Our target is a DUF6538 domain-containing protein from Azospirillum, or possibly one domain of it: MSSYLKRKGDRMVFRRRIPQSLIARFGRSKLAISLGDLGPRAARAKARALAAQSDELFSMVSRNLHLSPPK

We start from this nanobody, numbered sequentially along its chain: QVQLQESGGGLVQAGGSLRLSCAAAGRTSGILIMGWFRQAPGKEREFVGTMGWNLGLAYYADSVKGRFIISRDNAKNTVYLQMNSLKPEDTAVYYCAADYLNPRSGYVYTYWGQGTQVTVSS

The predicted pose of the binder on its target:
Amino acid sequence: MSSYLKRKGDRMVFRRRIPQSLIARFGRSKLAISLGDLGPRAARAKARALAAQSDELFSMVSRNLHLSPPK
Amino acid sequence: QVQLQESGGGLVQAGGSLRLSCAAAGRTSGILIMGWFRQAPGKEREFVGTMGWNLGLAYYADSVKGRFIISRDNAKNTVYLQMNSLKPEDTAVYYCAADYLNPRSGYVYTYWGQGTQVTVSS
Repeated sequence: MSSYLKRKGDRMVFRRRIPQSLIARFGRSKLAISLGDLGPRAARAKARALAAQSDELFSMVSRNLHLSPPK
Repeated sequence: QVQLQESGGGLVQAGGSLRLSCAAAGRTSGILIMGWFRQAPGKEREFVGTMGWNLGLAYYADSVKGRFIISRDNAKNTVYLQMNSLKPEDTAVYYCAADYLNPRSGYVYTYWGQGTQVTVSS
């Protein structure tokens, strides 16, 4: 459920592995975003939102679209 | 809907640097992506780079990789394009573009700024 939400010390972090095929394009293998002092419920909600956003970003880039409008 | 305004263009010598800004106003919640494009006279508009709005992940065209850096000020609805080691072939009108989270397929840049001119002299 919250597979991307990780505890690091006394804070929460959204952490996700970047798909292997996209590592070269993004220049790193992992996405990590500090969630700061959010409470557990707010942290889970933000992690879900970030997971959905990264899903869509990875999908757009992996379709090898030249991130430009169709003609 | 979101409105985008570029600024920071100008004339610069080859090898120089310039930083463009793209300010977003209106409905900024839910923006997924913001990208930079450019168009030289008589040429088709070309992709420069893009960034996930809340993700900080950036992806660049090969022609600018290593020279251009996209960043976002978390306290502002503003994305920057830092252009370093500029070359005459970087001369173009630069546009920022954005779209919201949308699970539809295809390219997703619905909203565009009016552009800012960058001229790199040799």

Every structure and every change in binding here comes from a computer model assessing predicted interfaces, and none is measured.

We begin with G52V and N102H together. The binder's Gly52, in CDR2, just grazes target Leu57, while Asn102, in CDR3, lies at the edge of target Glu56. The pair is predicted to impair binding severely, and the model cannot place the variant reliably. Valine may crowd a spot that suits glycine, but we cannot separate its effect from the histidine's.

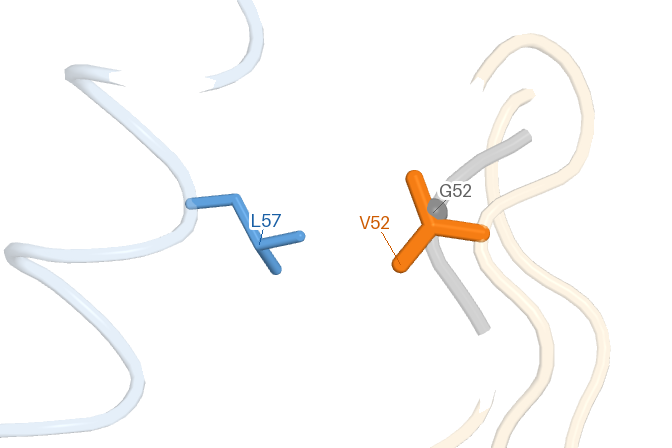
G52V beside target Leu57, with the old side chain gray, the new one orange and target residues blue. Dashes in these pictures mark polar contacts in a single prediction; a bond that most other predictions lack is treated as absent in the text.

Now take Y59P with S105R. Tyr59, in CDR2, rests against the target's Arg25 and Phe26, and Ser105, in CDR3, has no lasting partner. Predicted binding is essentially unchanged, so the starting design remains the current lead. Pro59 keeps Phe26 and exchanges Arg25 for target His66, while Arg105 stays unengaged. Perhaps the proline ring supplies enough nonpolar surface to compensate.

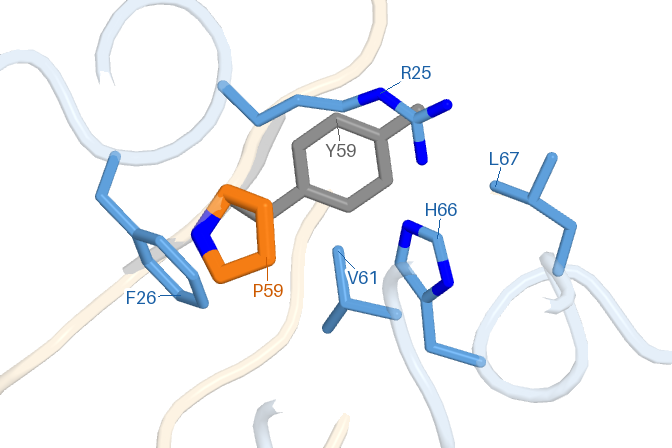
Y59P with target Arg25, Phe26 and His66.

T50Q lengthens a CDR2 residue that makes no consistent contact with the target. It is predicted to destabilize the complex greatly, and no dependable binding mode emerges. The contacts don't explain this, though a longer polar side chain might be hard to accommodate here.

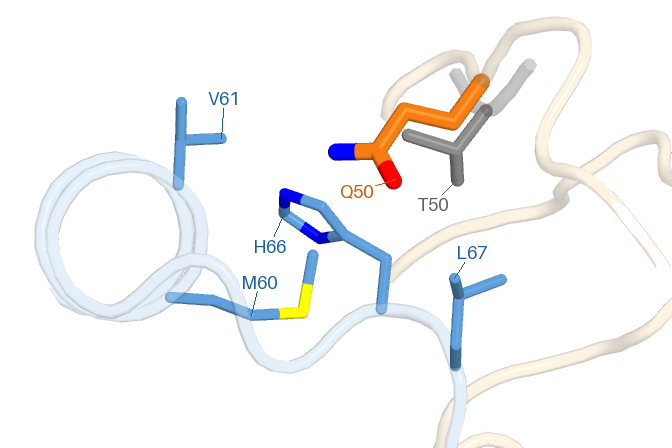
T50Q with target Met60, Val61, His66 and Leu67.

Leu55, also in CDR2, nestles against Gln53, Ser54 and Leu57 on a target helix, and L55Y makes it aromatic. We get a large predicted impairment of binding, with the nanobody's position left uncertain. The tyrosine ring is plausibly too long and rigid for the space leucine fills.

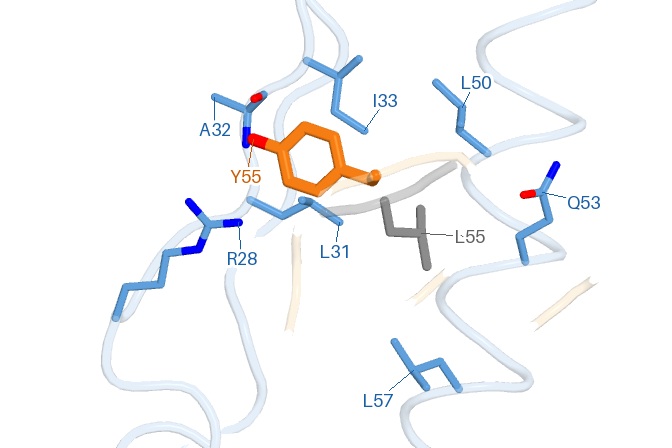
L55Y superposed on the earlier complex, with target Leu31, Leu50, Gln53 and Leu57.

With Y59A, we remove the ring that lies on target Arg25 and Phe26. This is predicted to impair binding. Ala59 still touches both and adds target Val61, but the nanobody shifts. Despite gains elsewhere, including a hydrogen bond from its Lys65 to the target's Ala24 backbone, its Leu57, Leu101 and Tyr107 lose their respective contacts with target Phe58, Glu56 and Pro70. A methyl group may be too small to preserve the original seating.

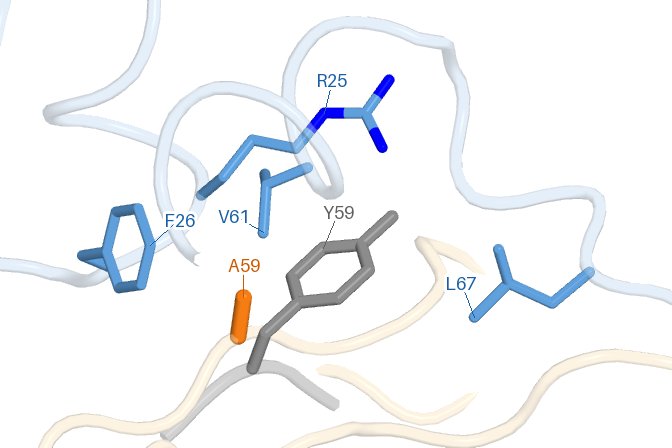
Y59A with target Arg25, Phe26 and Val61.

G52R puts a long, charged side chain on the glycine that skims target Leu57. The complex is predicted to be strongly destabilized, and the model settles on no convincing arrangement. With only one mutation involved, we can infer that this position has little room, or needs glycine's backbone freedom.

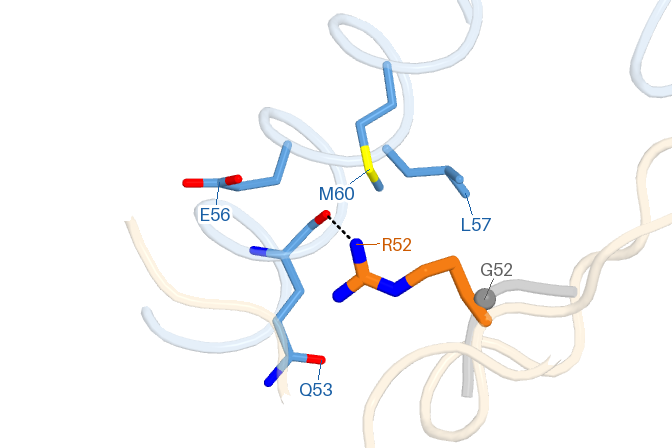
G52R with target Gln53, Glu56, Leu57 and Met60.

In CDR3, P103A replaces a proline that only brushes target Glu56. Predicted binding hardly moves, and we keep the current lead. Alanine is just as peripheral, although the binder's Leu101 now meets target Gln53 and its Asn102 forms a backbone hydrogen bond with Glu56. The proline ring seems dispensable.

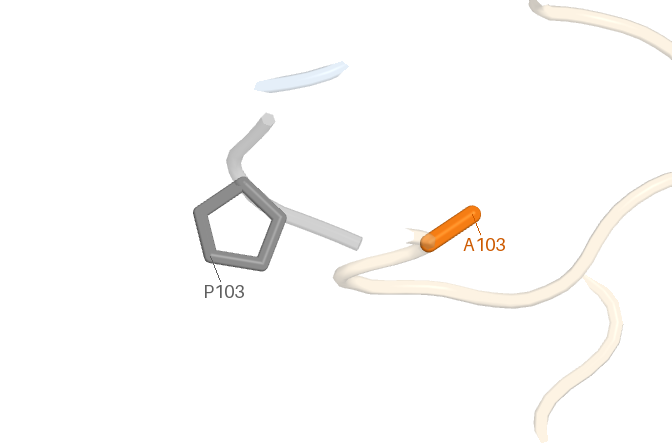
P103A with the two designs superposed and no target residue near enough to draw.

Next come L55D and S105G, changing the leucine against target Gln53, Ser54 and Leu57, and the unengaged CDR3 serine. Together they are predicted to impair binding drastically, leaving no trustworthy model of the complex. Burying a carboxylate in place of leucine would be costly, though glycine could also loosen CDR3.

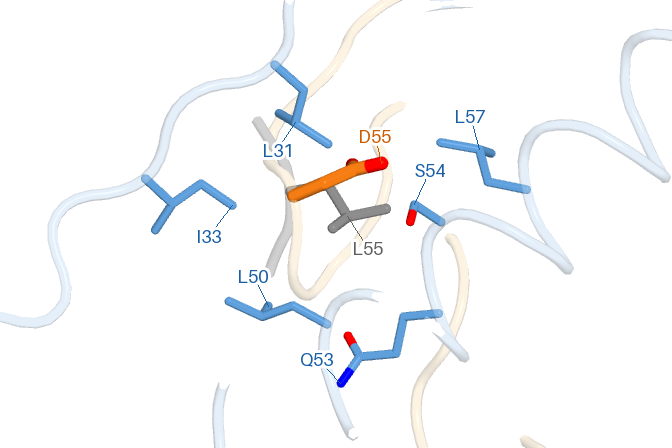
L55D superposed on the earlier complex, with target Gln53, Ser54 and Leu57.

G52I offers a hydrophobic side chain where glycine makes glancing contact with target Leu57. The predicted destabilization is large, and the binding geometry is unresolved. Since isoleucine fares as poorly as arginine, the problem looks more like bulk or backbone shape than charge.

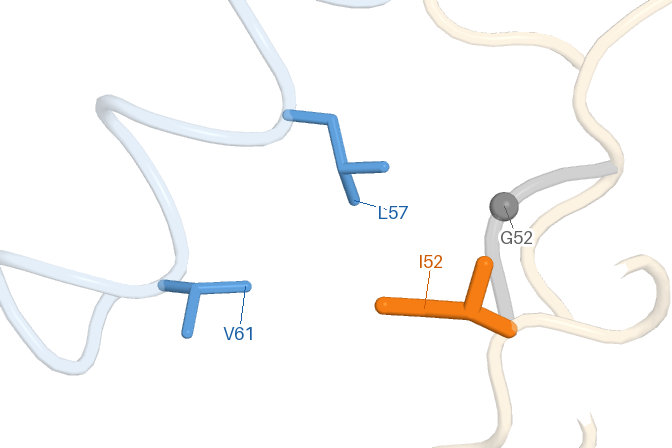
G52I with target Leu57 and Val61.

Consider G52L with L55I. Both original residues reach target Leu57, the glycine faintly, and Leu55 also covers Gln53 and Ser54. This variant is predicted to impair binding heavily and cannot be positioned with confidence. Added bulk at position 52 could account for that alone, so we learn little about isoleucine at 55.

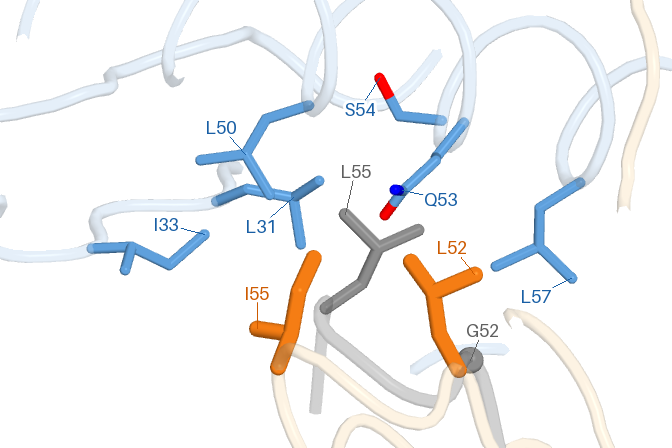
L55I and G52L with target Leu50, Gln53, Ser54 and Leu57.

In CDR1, I33L moves the branch point of a side chain that leans on target Leu57. The mutation is predicted to improve binding, and this variant becomes the current lead. Leu33 retains Leu57 and also reaches target Glu56 and Met60. As the nanobody shifts, its Leu32 meets target Ala52, and its Trp53 and Asn54 form backbone hydrogen bonds with Gln53. Some packing goes: the binder's Leu55 leaves target Leu57, and the binder's Leu57 leaves Ile18 and Phe58. Leucine's shape probably lets the loops sit better along the helix.

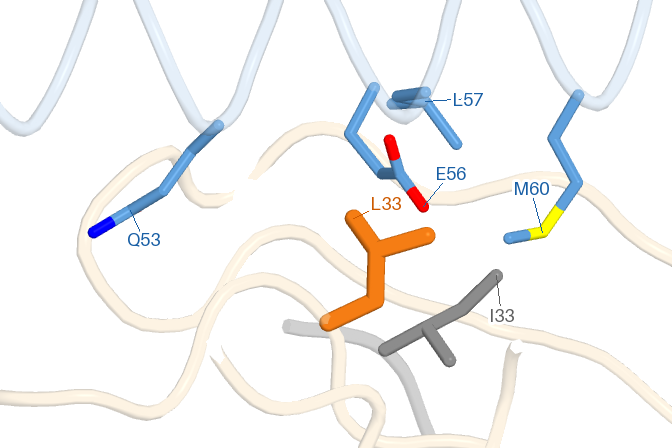
I33L with target Gln53, Glu56, Leu57 and Met60.

On this background, Tyr109 in CDR3 lies against target Met60, and we make Y109L. A steep loss of binding is predicted, with no reliable placement. Aromatic rings pair well with methionine's sulfur, and leucine probably cannot reproduce that broad, flat contact.

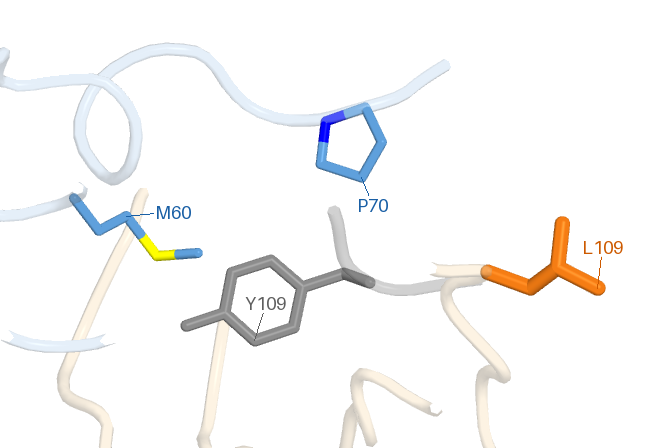
Y109L superposed on the earlier complex, with target Met60 and Pro70.

L32I and Y109M alter the CDR1 leucine spanning target Ala52, Gln53 and Glu56, and the tyrosine on Met60. The combination is predicted to destabilize the complex substantially, and its structure is left in doubt. Losing the ring may be enough, so the effect of Ile32 remains unknown.

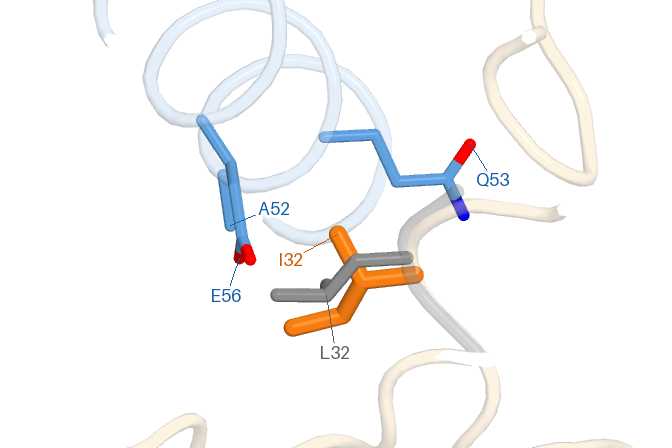
L32I with target Ala52, Gln53 and Glu56.

In the current lead, Tyr59 touches target Arg25, Phe26 and Val61. Here we try Y59R. It is predicted to impair binding sharply, and the model finds no persuasive fit. A positive charge next to Arg25, on an otherwise nonpolar patch, could explain why the penalty is larger than it was for alanine.

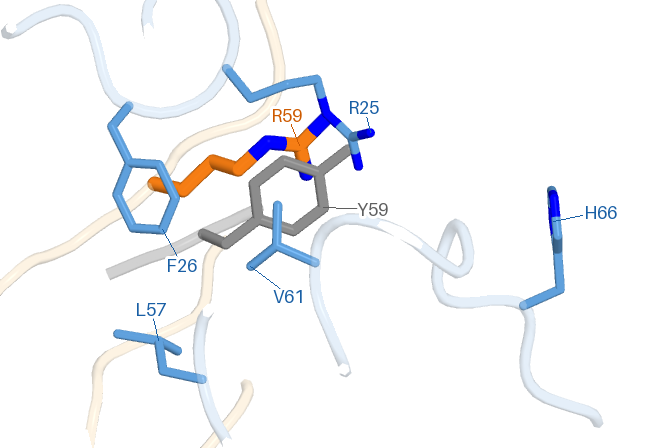
Y59R with target Arg25, Phe26 and Val61.

Y109R swaps the ring on target Met60 for a flexible, charged side chain. The prediction is a major destabilization, with no clear way for the partners to meet. Every replacement at 109 has removed the aromatic ring, which suggests that the ring matters.

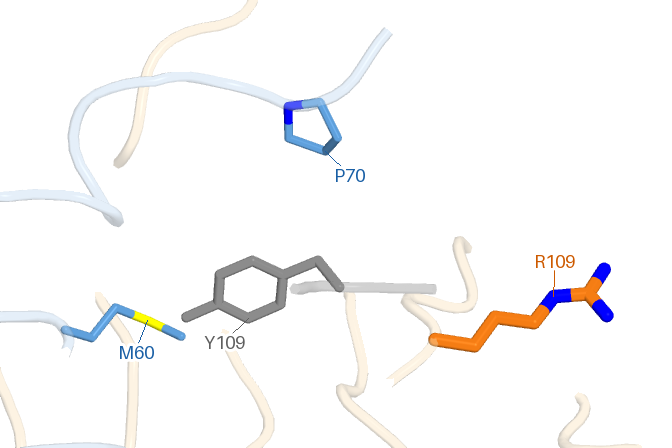
Y109R superposed on the earlier complex, with target Met60 and Pro70.

P103S and V108P both lie in CDR3. By now Pro103 has no persistent target contact, while Val108 sits against target Met60. The pair is predicted to stabilize the complex, and we carry both into the current lead. Ser103 remains free, Pro108 rests on target Leu65, and the framework's Arg45 picks up target Pro69. Relocating a proline may shape CDR3 to suit this target loop, though neither mutation is tested alone.

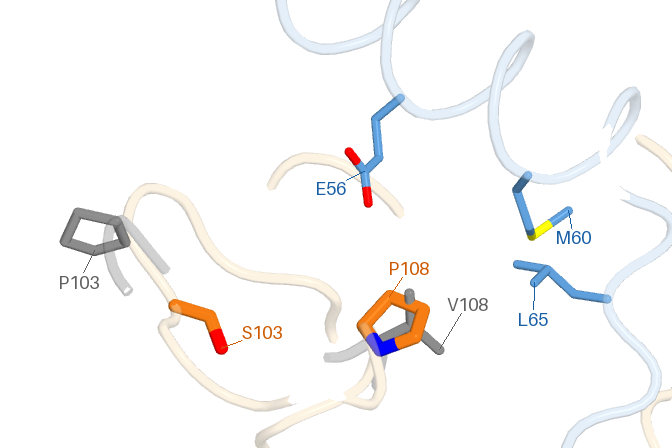
V108P and P103S with target Glu56, Met60 and Leu65.

Asp99, in CDR3, presses against target Glu56, bringing like charges together. D99N keeps the size and removes the charge. Binding is predicted to improve, giving us a new current lead. Asn99 stays against Glu56 and now hydrogen bonds to it, so repulsion has probably given way to attraction. The binder's Tyr59 also gains a hydrogen bond to target Arg25, and Tyr107 settles against target His66 and bonds to its backbone, while Thr50 loses a contact with Met60.

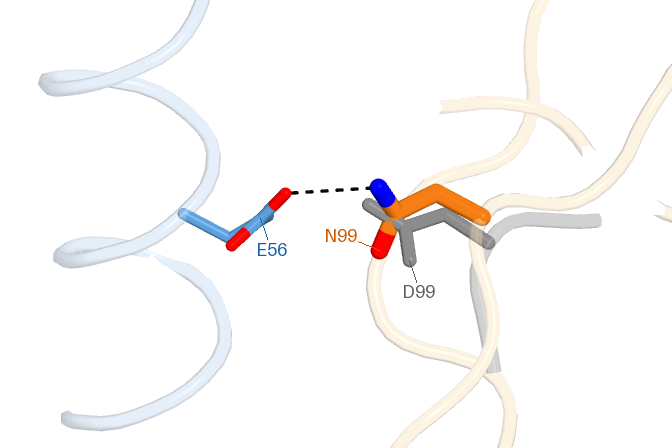
D99N with target Glu56.

P108F puts an aromatic ring in place of the proline on target Leu65. The complex is predicted to be greatly destabilized. Phe108 keeps Leu65 and adds target Ser68, but the nanobody moves. Its Leu33, Phe47 and Leu55 gain target Met60, Leu67 and Leu57 respectively, while Leu32 loses Ala52, Leu33 loses Glu56 and Arg45 loses Pro69. Valine and proline are both compact, so the larger ring may push the interface out of register.

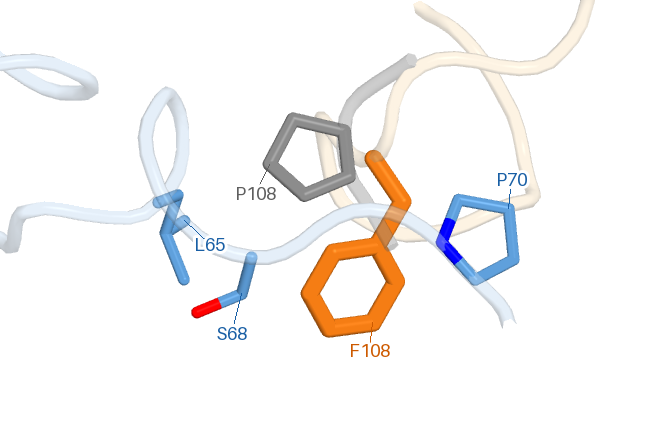
P108F with the two designs superposed, showing target Leu65, Ser68 and Pro70.

Leu55 currently sits among target Leu50, Gln53 and Ser54, and L55K gives it a positive charge. This is predicted to impair binding profoundly. The nanobody adopts a different orientation, in which Lys55 merely skims target Gly27. Taken with the tyrosine result, this suggests a site selective for both shape and nonpolar character.

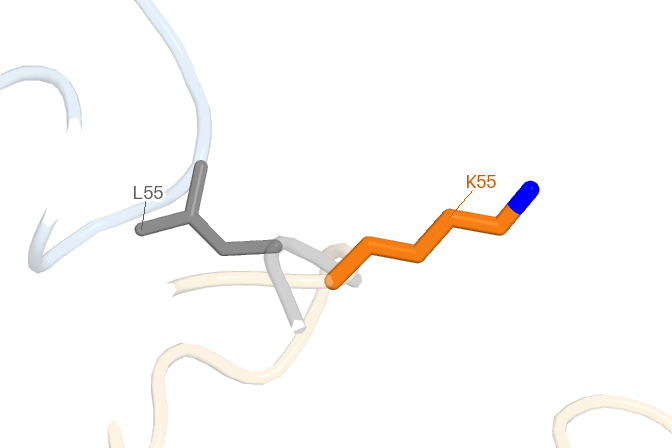
L55K with the two designs superposed and no target residue near enough to draw.

So the best design carries I33L, D99N, P103S and V108P. It is predicted to bind far better than the starting nanobody, with a confidently modelled interface.

Here is its sequence: QVQLQESGGGLVQAGGSLRLSCAAAGRTSGILLMGWFRQAPGKEREFVGTMGWNLGLAYYADSVKGRFIISRDNAKNTVYLQMNSLKPEDTAVYYCAANYLNSRSGYPYTYWGQGTQVTVSS

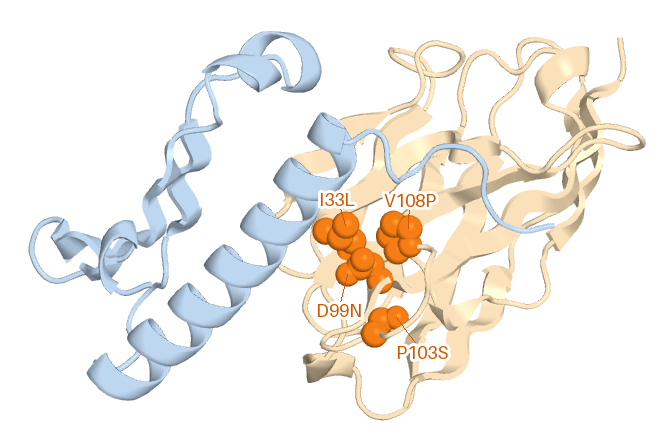
The final complex, with the target pale blue, the binder pale orange and the mutated side chains as orange spheres.

What does this target want from a binder? Along its helix from Leu50 to Val61, the predictions favor leucines at binder positions 33 and 55, a neutral hydrogen-bonding side chain at 99 facing Glu56, and tyrosine at 109 against Met60. The binder's Leu32 also lies on this helix, and its Trp53 and Asn54 hold target Gln53 through backbone hydrogen bonds, although none of these is tested in isolation.

On one flank, the binder's Leu57 and Tyr59 cover the patch around target Phe26, with the tyrosine also bonding to Arg25. On the other, the target loop from Leu65 to Pro70 receives Tyr107, a compact residue at 108, and framework residues Phe37, Arg45 and Phe47. Position 103 appears tolerant of small side chains.

The predictions favor keeping Gly52 and Thr50 as they are. They disfavor charge or an aromatic ring at 55, alanine or arginine at 59, a negative charge at 99, a bulky ring at 108, and loss of the ring at 109.